# A minibinder against a WYL domain-containing protein

## The starting design and how it sits

The starting design is a helical minibinder of 77 residues that lies against a WYL domain-containing protein from Bacillaceae. The target sequence may represent just one domain of that protein. All structures and binding outcomes here are a model's predictions, with nothing measured in the laboratory.

Target: MTNLLMRCIQERAAIEMIYLSEKGVISHRLITPYSFDGKLITAYCAVRKQIRTFELKNILSVQFRFLPS

Starting design: QNIVNKVAKSPEFQEKYKAMPPKYQKFVENFLKVAELVKEENGGSFSKKEYEDEAKKLKKLLDFLAQIAKEEAEAEE

The predicted pose of the binder on its target:
């Protein structure tokens, strides 16, 4: 998981994310991650057209568009 | 992890998991991998409450994925 995430950061590859907000709202988002420090992902959020931080503990799942085999 | 595994083995979970398209099944599989990253950040173990929170997250993920799969199927009608 961490290796795939770091590869996406290095390549500026988009990933799909299912995120649980502080208000309990679940959303399916497309993000372009820029960094990950172990707790937070900093990424461009396509829907909002802005850079945001996402807490790892609030990320329900992700999907990589091009998974290594 | 034990409570999460019990939810994952339940007949209700298995029925919902098997009924969804493979692309959403992959999200369920990746939940477990993300949970391991959260566990590592938390010092490599979860308390009982933290396992309960992860189990609640899994149930919420299943319900969300089932709902979007249903909406996708209805849109194709």
């Amino acid at each position: 998981m961490t290796n795939l995430l770091m590869r996406c950061i290095q390549e500026r590859a988009a990933i799909e994310m299912i995120y649980l907000s502080e208000k309990g709202v679940i959303s399916h988002r497309l993000i372009t991650p820029y960094s990950f420090d172990g707790k937070l992902i900093t990424a461009y959020c396509a829907v909002r057209k802005q850079i945001r931080t996402f807490e790892l503990k609030n990320i329900l799942s992700v999907q990589f568009r091009f998974l290594p085999s | 992890q034990n409570i999460v595994n019990k939810v994952a083995k339940s007949p209700e979970f298995q029925e919902k998991y098997k009924a969804m398209p493979p692309k959403y099944q992959k999200f369920v599989e990746n939940f477990l991998k993300v949970a391991e990253l959260v566990k590592e950040e938390n010092g490599g173990s979860f308390s009982k409450k933290e396992y309960e929170d992860e189990a609640k997250k899994l149930k919420k993920l299943l319900d969300f994925l089932a709902q979007i799969a249903k909406e996708e199927a209805e849109a194709e009608e």

The binder meets the target mainly through its third and fourth helices. Helix 3 follows the target strand that runs from L60 to Q63. Binder F27 and F31 form backbone hydrogen bonds with target S61, and binder N30 hydrogen-bonds to the backbone of target V62. Further along, the helix rests against target M1, L56, G38 and K39.

On helix 4, binder K57 and L61 lie against target L60, while binder F64 covers target I18, I26, S27 and H28. Each step below edits the current lead, meaning the best design so far, and is judged against it. Edits always refer to binder positions.

## Step 1: F27W

Binder F27, on helix 3, touches target E16, I18, S61, V62 and Q63. Replacing it with tryptophan is predicted to improve binding, and the variant becomes the current lead.

W27 keeps those contacts and the backbone hydrogen bond to target S61, and it also reaches target H28. The larger indole ring probably covers this strand surface more completely.

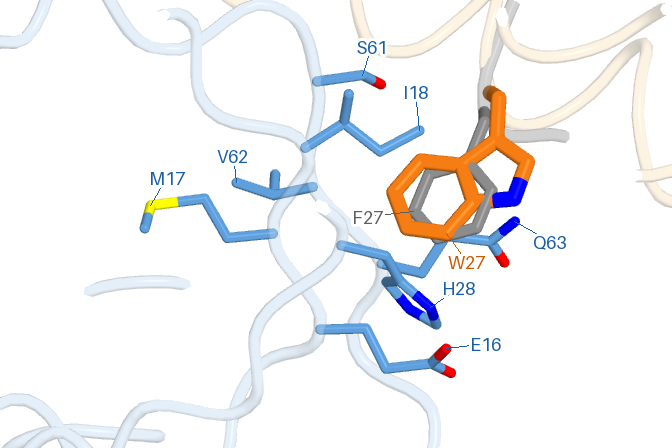
F27W, with the old side chain in gray, the new one in orange, and target E16, M17, I18, H28, S61, V62 and Q63 in blue. Each close-up shows one of several predicted models, with close polar atoms joined by dashes; the text follows the consensus of the predictions, so the two can differ.

## Step 2: E76N

Binder E76, near the end of helix 4, has no lasting contact with the target. With asparagine in its place, predicted affinity is essentially unchanged, and the edit is not kept. N76 also stays clear of the target, which may be why losing the charge matters so little.

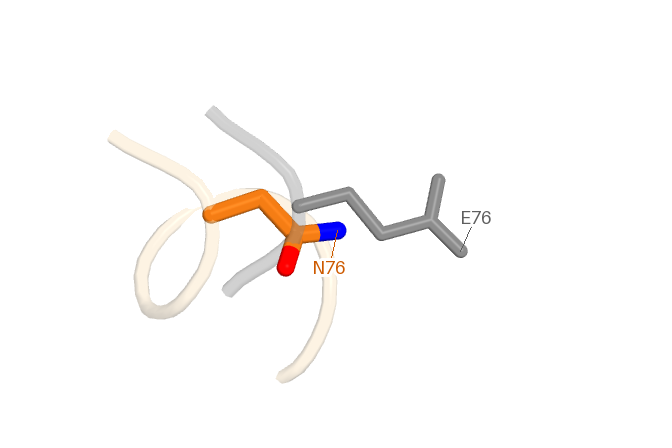
E76N, with no target residue near enough to draw.

## Step 3: K33D and E41D

Two helix 3 residues become aspartate: K33, which rests on target M1, and E41, which meets the target loop at G38 and K39. The modelled interface deteriorates, so the current lead stays.

Both aspartates keep the same partners, and the contacts do not explain the loss. Aspartate is a poorer helix former than lysine or glutamate, which could contribute, but neither edit is tested alone.

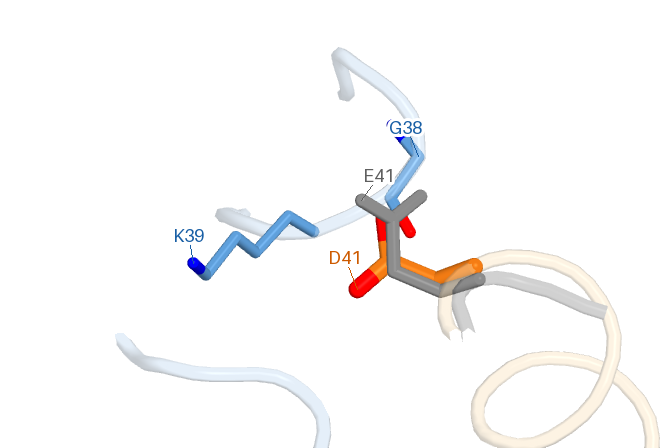
E41D beside target G38 and K39.

## Step 4: E41M and K60M

Methionine replaces both binder E41, next to target G38 and K39, and binder K60, which in the current lead lies against target L20 and I26. The variant is about as likely to bind, by the model, and is set aside.

M41 touches only target K39, while M60 keeps the lysine's partners. Elsewhere, binder V34 gains target I59, but binder V38 loses target K57 and binder F64 loses target S27 and H28. These rearrangements appear to have little net effect.

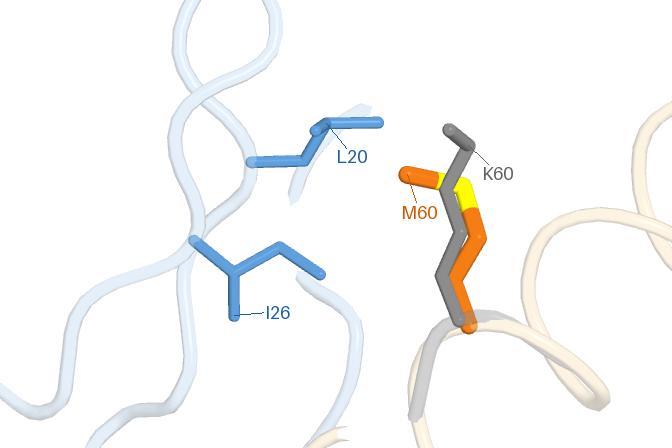
K60M with target L20 and I26.

## Step 5: F31V and L61E

Binder F31 sits on target L60 and makes a backbone hydrogen bond to target S61, while binder L61 touches target I18 and L60. Changing them to valine and glutamate is predicted to weaken binding greatly, and both edits are dropped.

The model cannot place this variant with confidence, so no new contacts can be described. A likely reason is that the pair shrinks one hydrophobic side chain and puts a charge against a nonpolar patch, though the share of each is unknown.

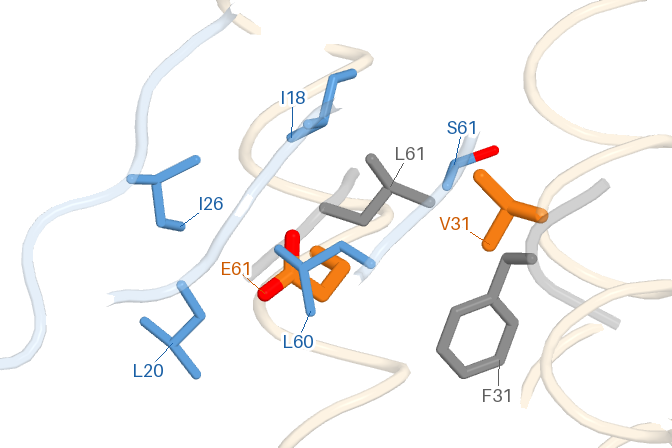
L61E and F31V laid onto the earlier design's pose, with target I18, L20, I26, L60 and S61.

## Step 6: K60M

Binder K60, against target L20 and I26, now becomes methionine on its own. Predicted affinity holds about level, and the current lead is retained.

M60 touches the same residues, although binder V38 again loses target K57. The hydrocarbon stem of lysine probably supplies much the same packing as methionine, with little need for the charge.

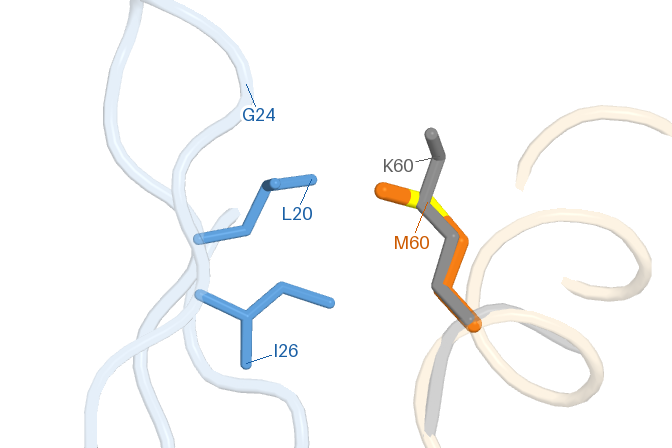
K60M among target L20, G24 and I26.

## Step 7: I3A and L32F

Binder I3 on helix 1 becomes alanine, and L32 on helix 3 becomes phenylalanine. Neither original residue touches the target consistently. Predicted affinity increases, and both edits join W27 in the current lead.

The new residues make no persistent target contact either, so direct contacts do not account for the gain. The binder's own helices may pack differently, but this is an inference, and the credit belongs to the pair.

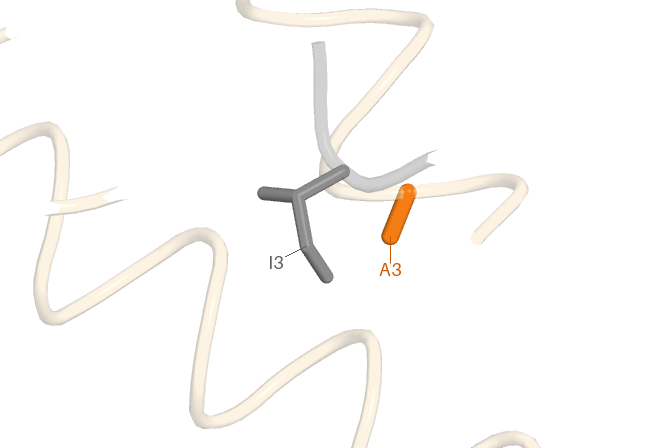
I3A, with the old binder laid onto the new pose and no target residue close enough to show.

## Step 8: W27K and V38Y

In the current lead, binder W27 spreads over target E16, M17, I18, H28 and S61 to Q63, and binder V38 touches target L56 and K57. With lysine at 27 and tyrosine at 38, the design is less likely to bind, by the model, and is not adopted.

K27 forms a salt bridge with target E16 and a hydrogen bond to target Q63, and keeps the backbone bond to target S61. Y38 retains the valine's partners. However, the ring's broad packing is gone, and binder K23 and K26 lose target Q63. The new polar bonds probably fail to make up for that surface, although the tyrosine may also carry a cost.

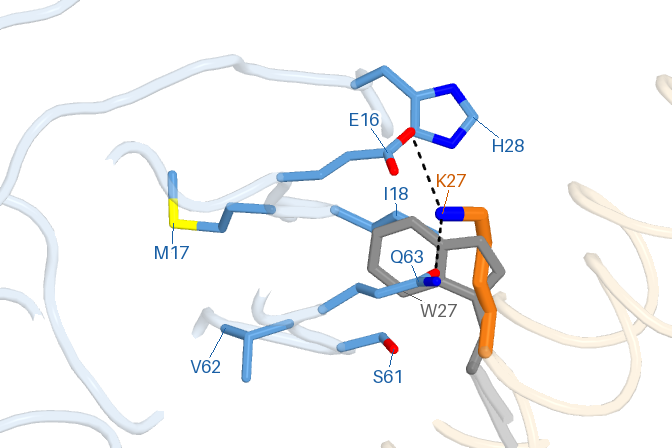
W27K with target E16, M17, I18, H28, S61, V62 and Q63.

## Step 9: E41I and F64Y

Isoleucine replaces binder E41, beside target G38 and K39, and tyrosine replaces binder F64, over target I18, I26, S27 and H28. The modelled interface is about as good as before, so neither edit is carried forward.

I41 now touches target F36 and G38. Y64 stays on target I18 and I26 and hydrogen-bonds to the backbone of target H28. Keeping an aromatic ring may preserve the useful packing, while the added bond brings no evident gain in this pair.

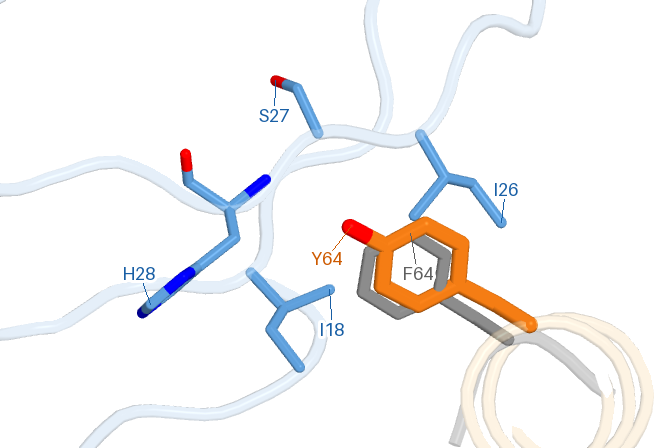
F64Y against target I18, I26, S27 and H28.

## Step 10: K23Q

Binder K23, in the loop before helix 3, makes a backbone hydrogen bond to target Q63. Glutamine here leaves predicted binding much the same, and the current lead stands. Q23 makes the same bond, as is reasonable for an interaction that uses the main chain.

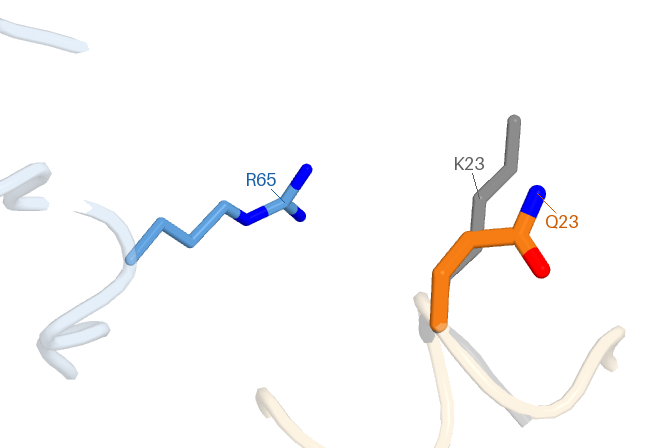
K23Q near target R65.

## Step 11: E41L

Binder E41, at target G38 and K39, is changed to leucine alone. There is no appreciable change in predicted affinity, and glutamate stays.

L41 trades target K39 for F36. Binder L37 gains target L56, and binder N30 loses its packing against target M1. Together with the methionine and isoleucine variants, this suggests that position 41 accepts a hydrophobic side chain without benefiting from it.

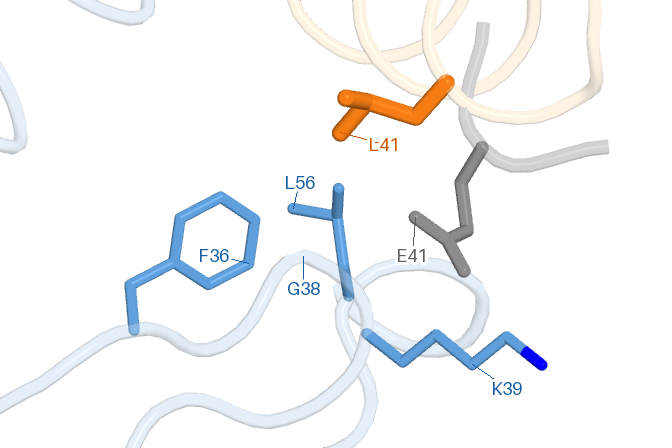
E41L with target F36, G38, K39 and L56.

## Step 12: V34F and K57V

Binder V34 touches target I59. Binder K57 lies along target L60 and hydrogen-bonds to the backbone of the target's own K57. Changing them to phenylalanine and valine is predicted to impair binding severely, and the variant is discarded.

F34 reaches target M1, L56, I59 and V62, while V57 still touches target L60 but loses the hydrogen bond. The ring may crowd the interface, the lost bond may matter, or both. A side chain that touches more of the target does not guarantee a better design.

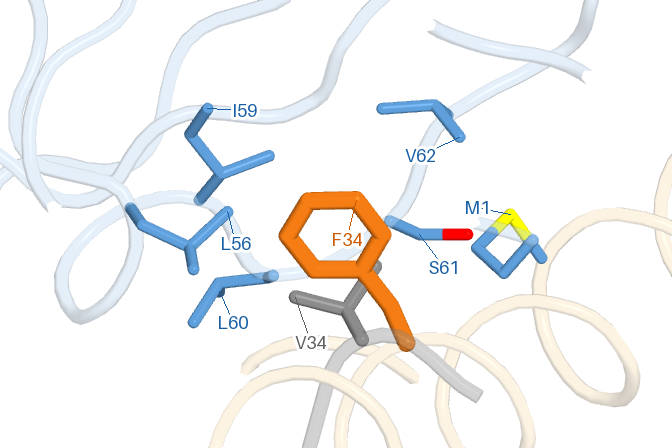
V34F among target M1, L56, I59, L60, S61 and V62.

## Step 13: F64I

Binder F64, covering target I18, I26, S27 and H28, becomes isoleucine. Predicted affinity decreases, so phenylalanine is retained.

I64 holds on to target I18 and I26 but no longer reaches S27 or H28. Because this edit stands alone, it suggests that hydrophobicity is not enough here, and that the reach and flat face of a ring suit the site.

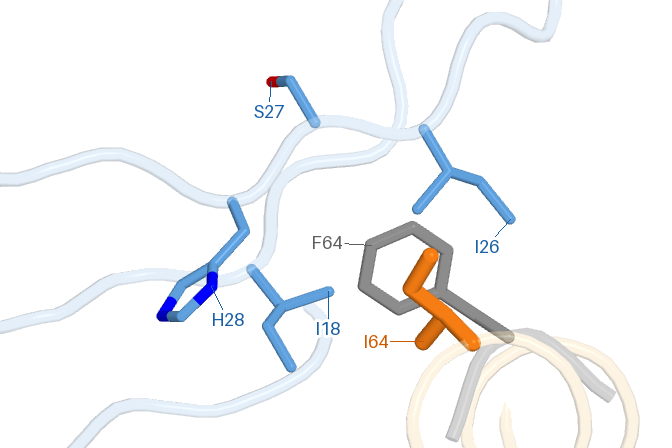
F64I with target I18, I26, S27 and H28.

## Step 14: K57E and F64A

Glutamate replaces binder K57, which bonds to the backbone of target K57 and touches target L60. Alanine replaces binder F64 over target I18 and I26 to H28. The modelled interface deteriorates sharply, and neither edit is kept.

E57 only grazes target K57, I59 and L60, and A64 touches just target I26. The binder shifts position, losing its hydrogen bonds from K23 to target Q63 and from N30 to target V62, while its K33 meets target L67 and P68. Loosening helix 4 at both sites plausibly allows this slide.

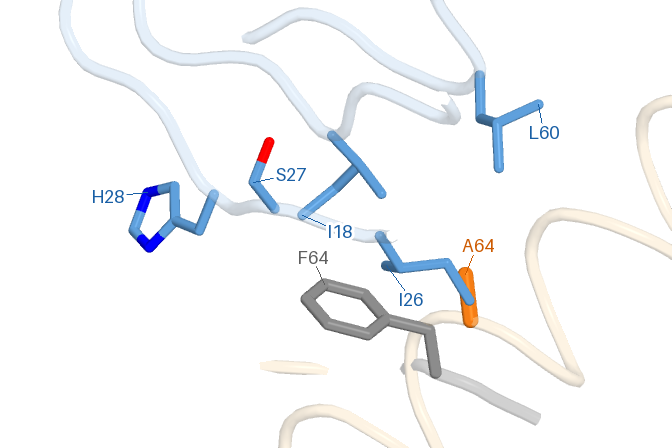
F64A with target I18, I26, S27, H28 and L60.

## Step 15: L37R and F64S

Binder L37, resting on target M1, becomes arginine, and binder F64, on target I18 and I26 to H28, becomes serine. By the model, this variant is far less likely to bind, and the current lead remains.

R37 hydrogen-bonds to target T2 and touches target L56, while S64 reaches only target I26. Loss of the ring is a likely contributor, given F64I, but the effect of the arginine cannot be separated from it.

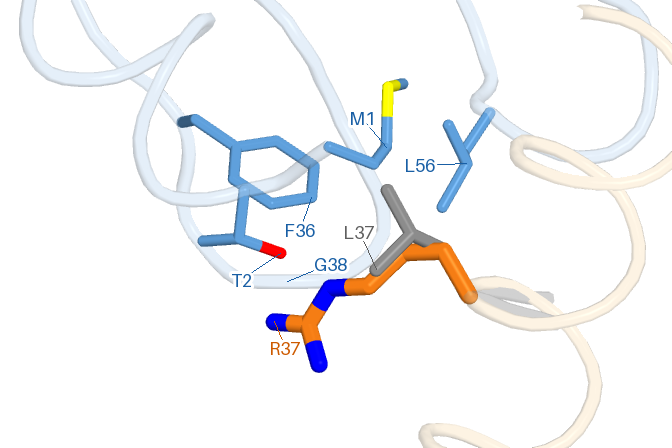
L37R with target M1, T2, F36, G38 and L56.

## Step 16: N5E and K23G

Binder N5, on helix 1 and without a regular target partner, becomes glutamate. Binder K23, with its backbone bond to target Q63, becomes glycine. The pair is predicted to strengthen binding, and both edits enter the current lead.

E5 gains no stable target contact and G23 keeps the same bond, so the contacts leave the gain unexplained. Glycine might ease the loop's geometry, or the more negative charge might help, but neither edit is isolated.

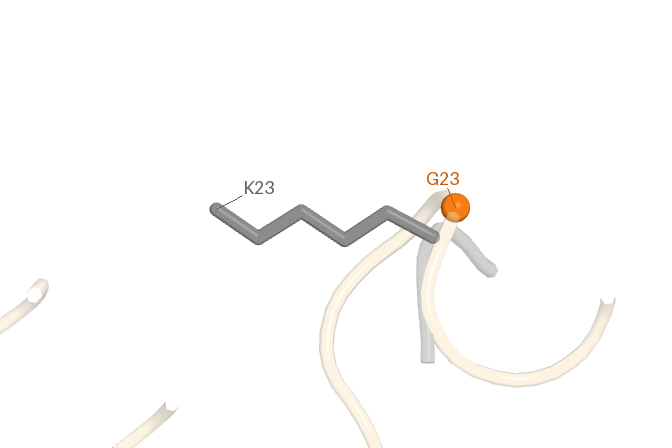
K23G, with no target residue within drawing range.

## Step 17: W27I and K60L

Isoleucine replaces binder W27, which spans target E16 to I18, H28 and S61 to Q63. Leucine replaces binder K60, now touching target I26. Predicted affinity decreases steeply, and the edits are dropped.

I27 keeps only its contact with target Q63 and the backbone bond to target S61, while binder L60 moves to target L20. Binder G23 and K26 lose target Q63, and binder F31 loses its bond to target S61. Since position 60 tolerates methionine, the missing indole is the likelier cause, though leucine is not tested alone.

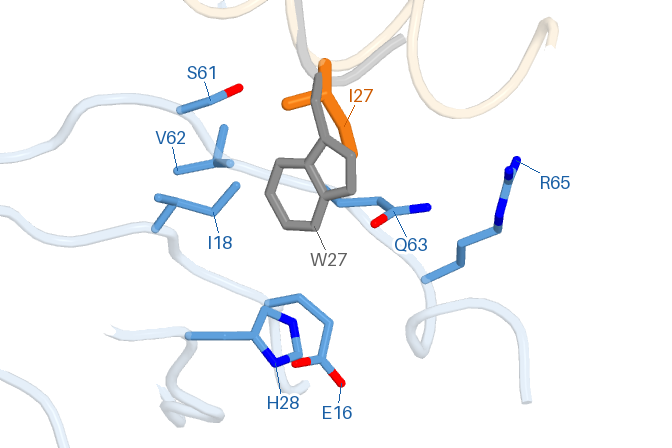
W27I with target E16, I18, H28, S61, V62, Q63 and R65.

## Step 18: K26T and F64L

Binder K26, against target Q63, becomes threonine, and binder F64, over target I18, I26, S27 and H28, becomes leucine. Together they are predicted to weaken binding, and the current lead is kept.

T26 still touches target Q63. L64 loses target S27 and H28, just as isoleucine does, and binder L61 loses target L60. This fits a preference for an aromatic ring at 64, although threonine, a weak helix former, may contribute.

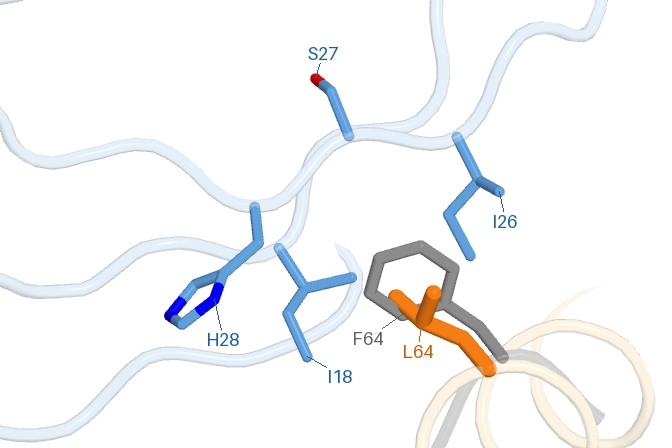
F64L against target I18, I26, S27 and H28.

## The best design of the series

The best design carries I3A, N5E, K23G, F27W and L32F. It is far more likely to bind than the starting design, by the model, and its interface is predicted with confidence.

Final design: QNAVEKVAKSPEFQEKYKAMPPGYQKWVENFFKVAELVKEENGGSFSKKEYEDEAKKLKKLLDFLAQIAKEEAEAEE

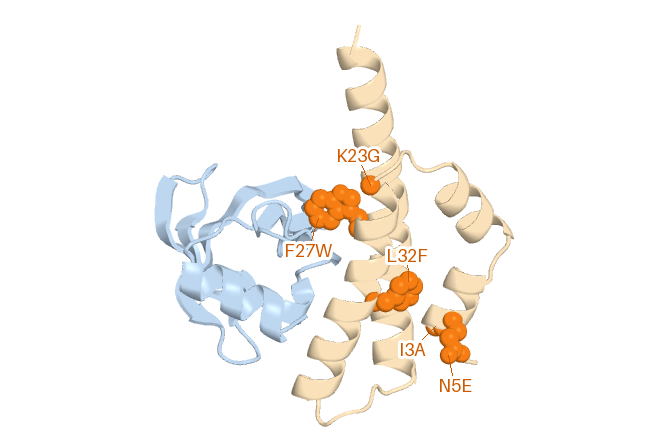
The whole final complex, with the target in pale blue, the binder in pale orange, and side chains that differ from the start as orange spheres.

## What this target wants from a binder

The predictions favor aromatic side chains at binder positions 27 and 64, both lying on the target strands around I18 and H28. Tryptophan is the best residue tried at 27. Phenylalanine suits 64 and tyrosine appears tolerated, whereas every variant lacking a ring at either position fares worse.

Around these rings, the favored designs keep hydrophobic F31 and L61 near target L60 and S61, a small V34 at target I59, and a lysine at 57 that reaches the target backbone. Evidence for these positions comes only from paired edits. The same designs preserve the hydrogen bonds from binder positions 23, 27, 30 and 31 to the target strand from S61 to Q63.

Binder positions 41 and 60 are more permissive, although hydrophobic replacements there bring no predicted gain. The pairs I3A with L32F and N5E with K23G are favored for reasons the contacts do not reveal. The predictions argue against giving up either ring and, more tentatively, against placing a charge at binder 61, adding bulk at 34, shortening 57, or putting aspartates at 33 and 41.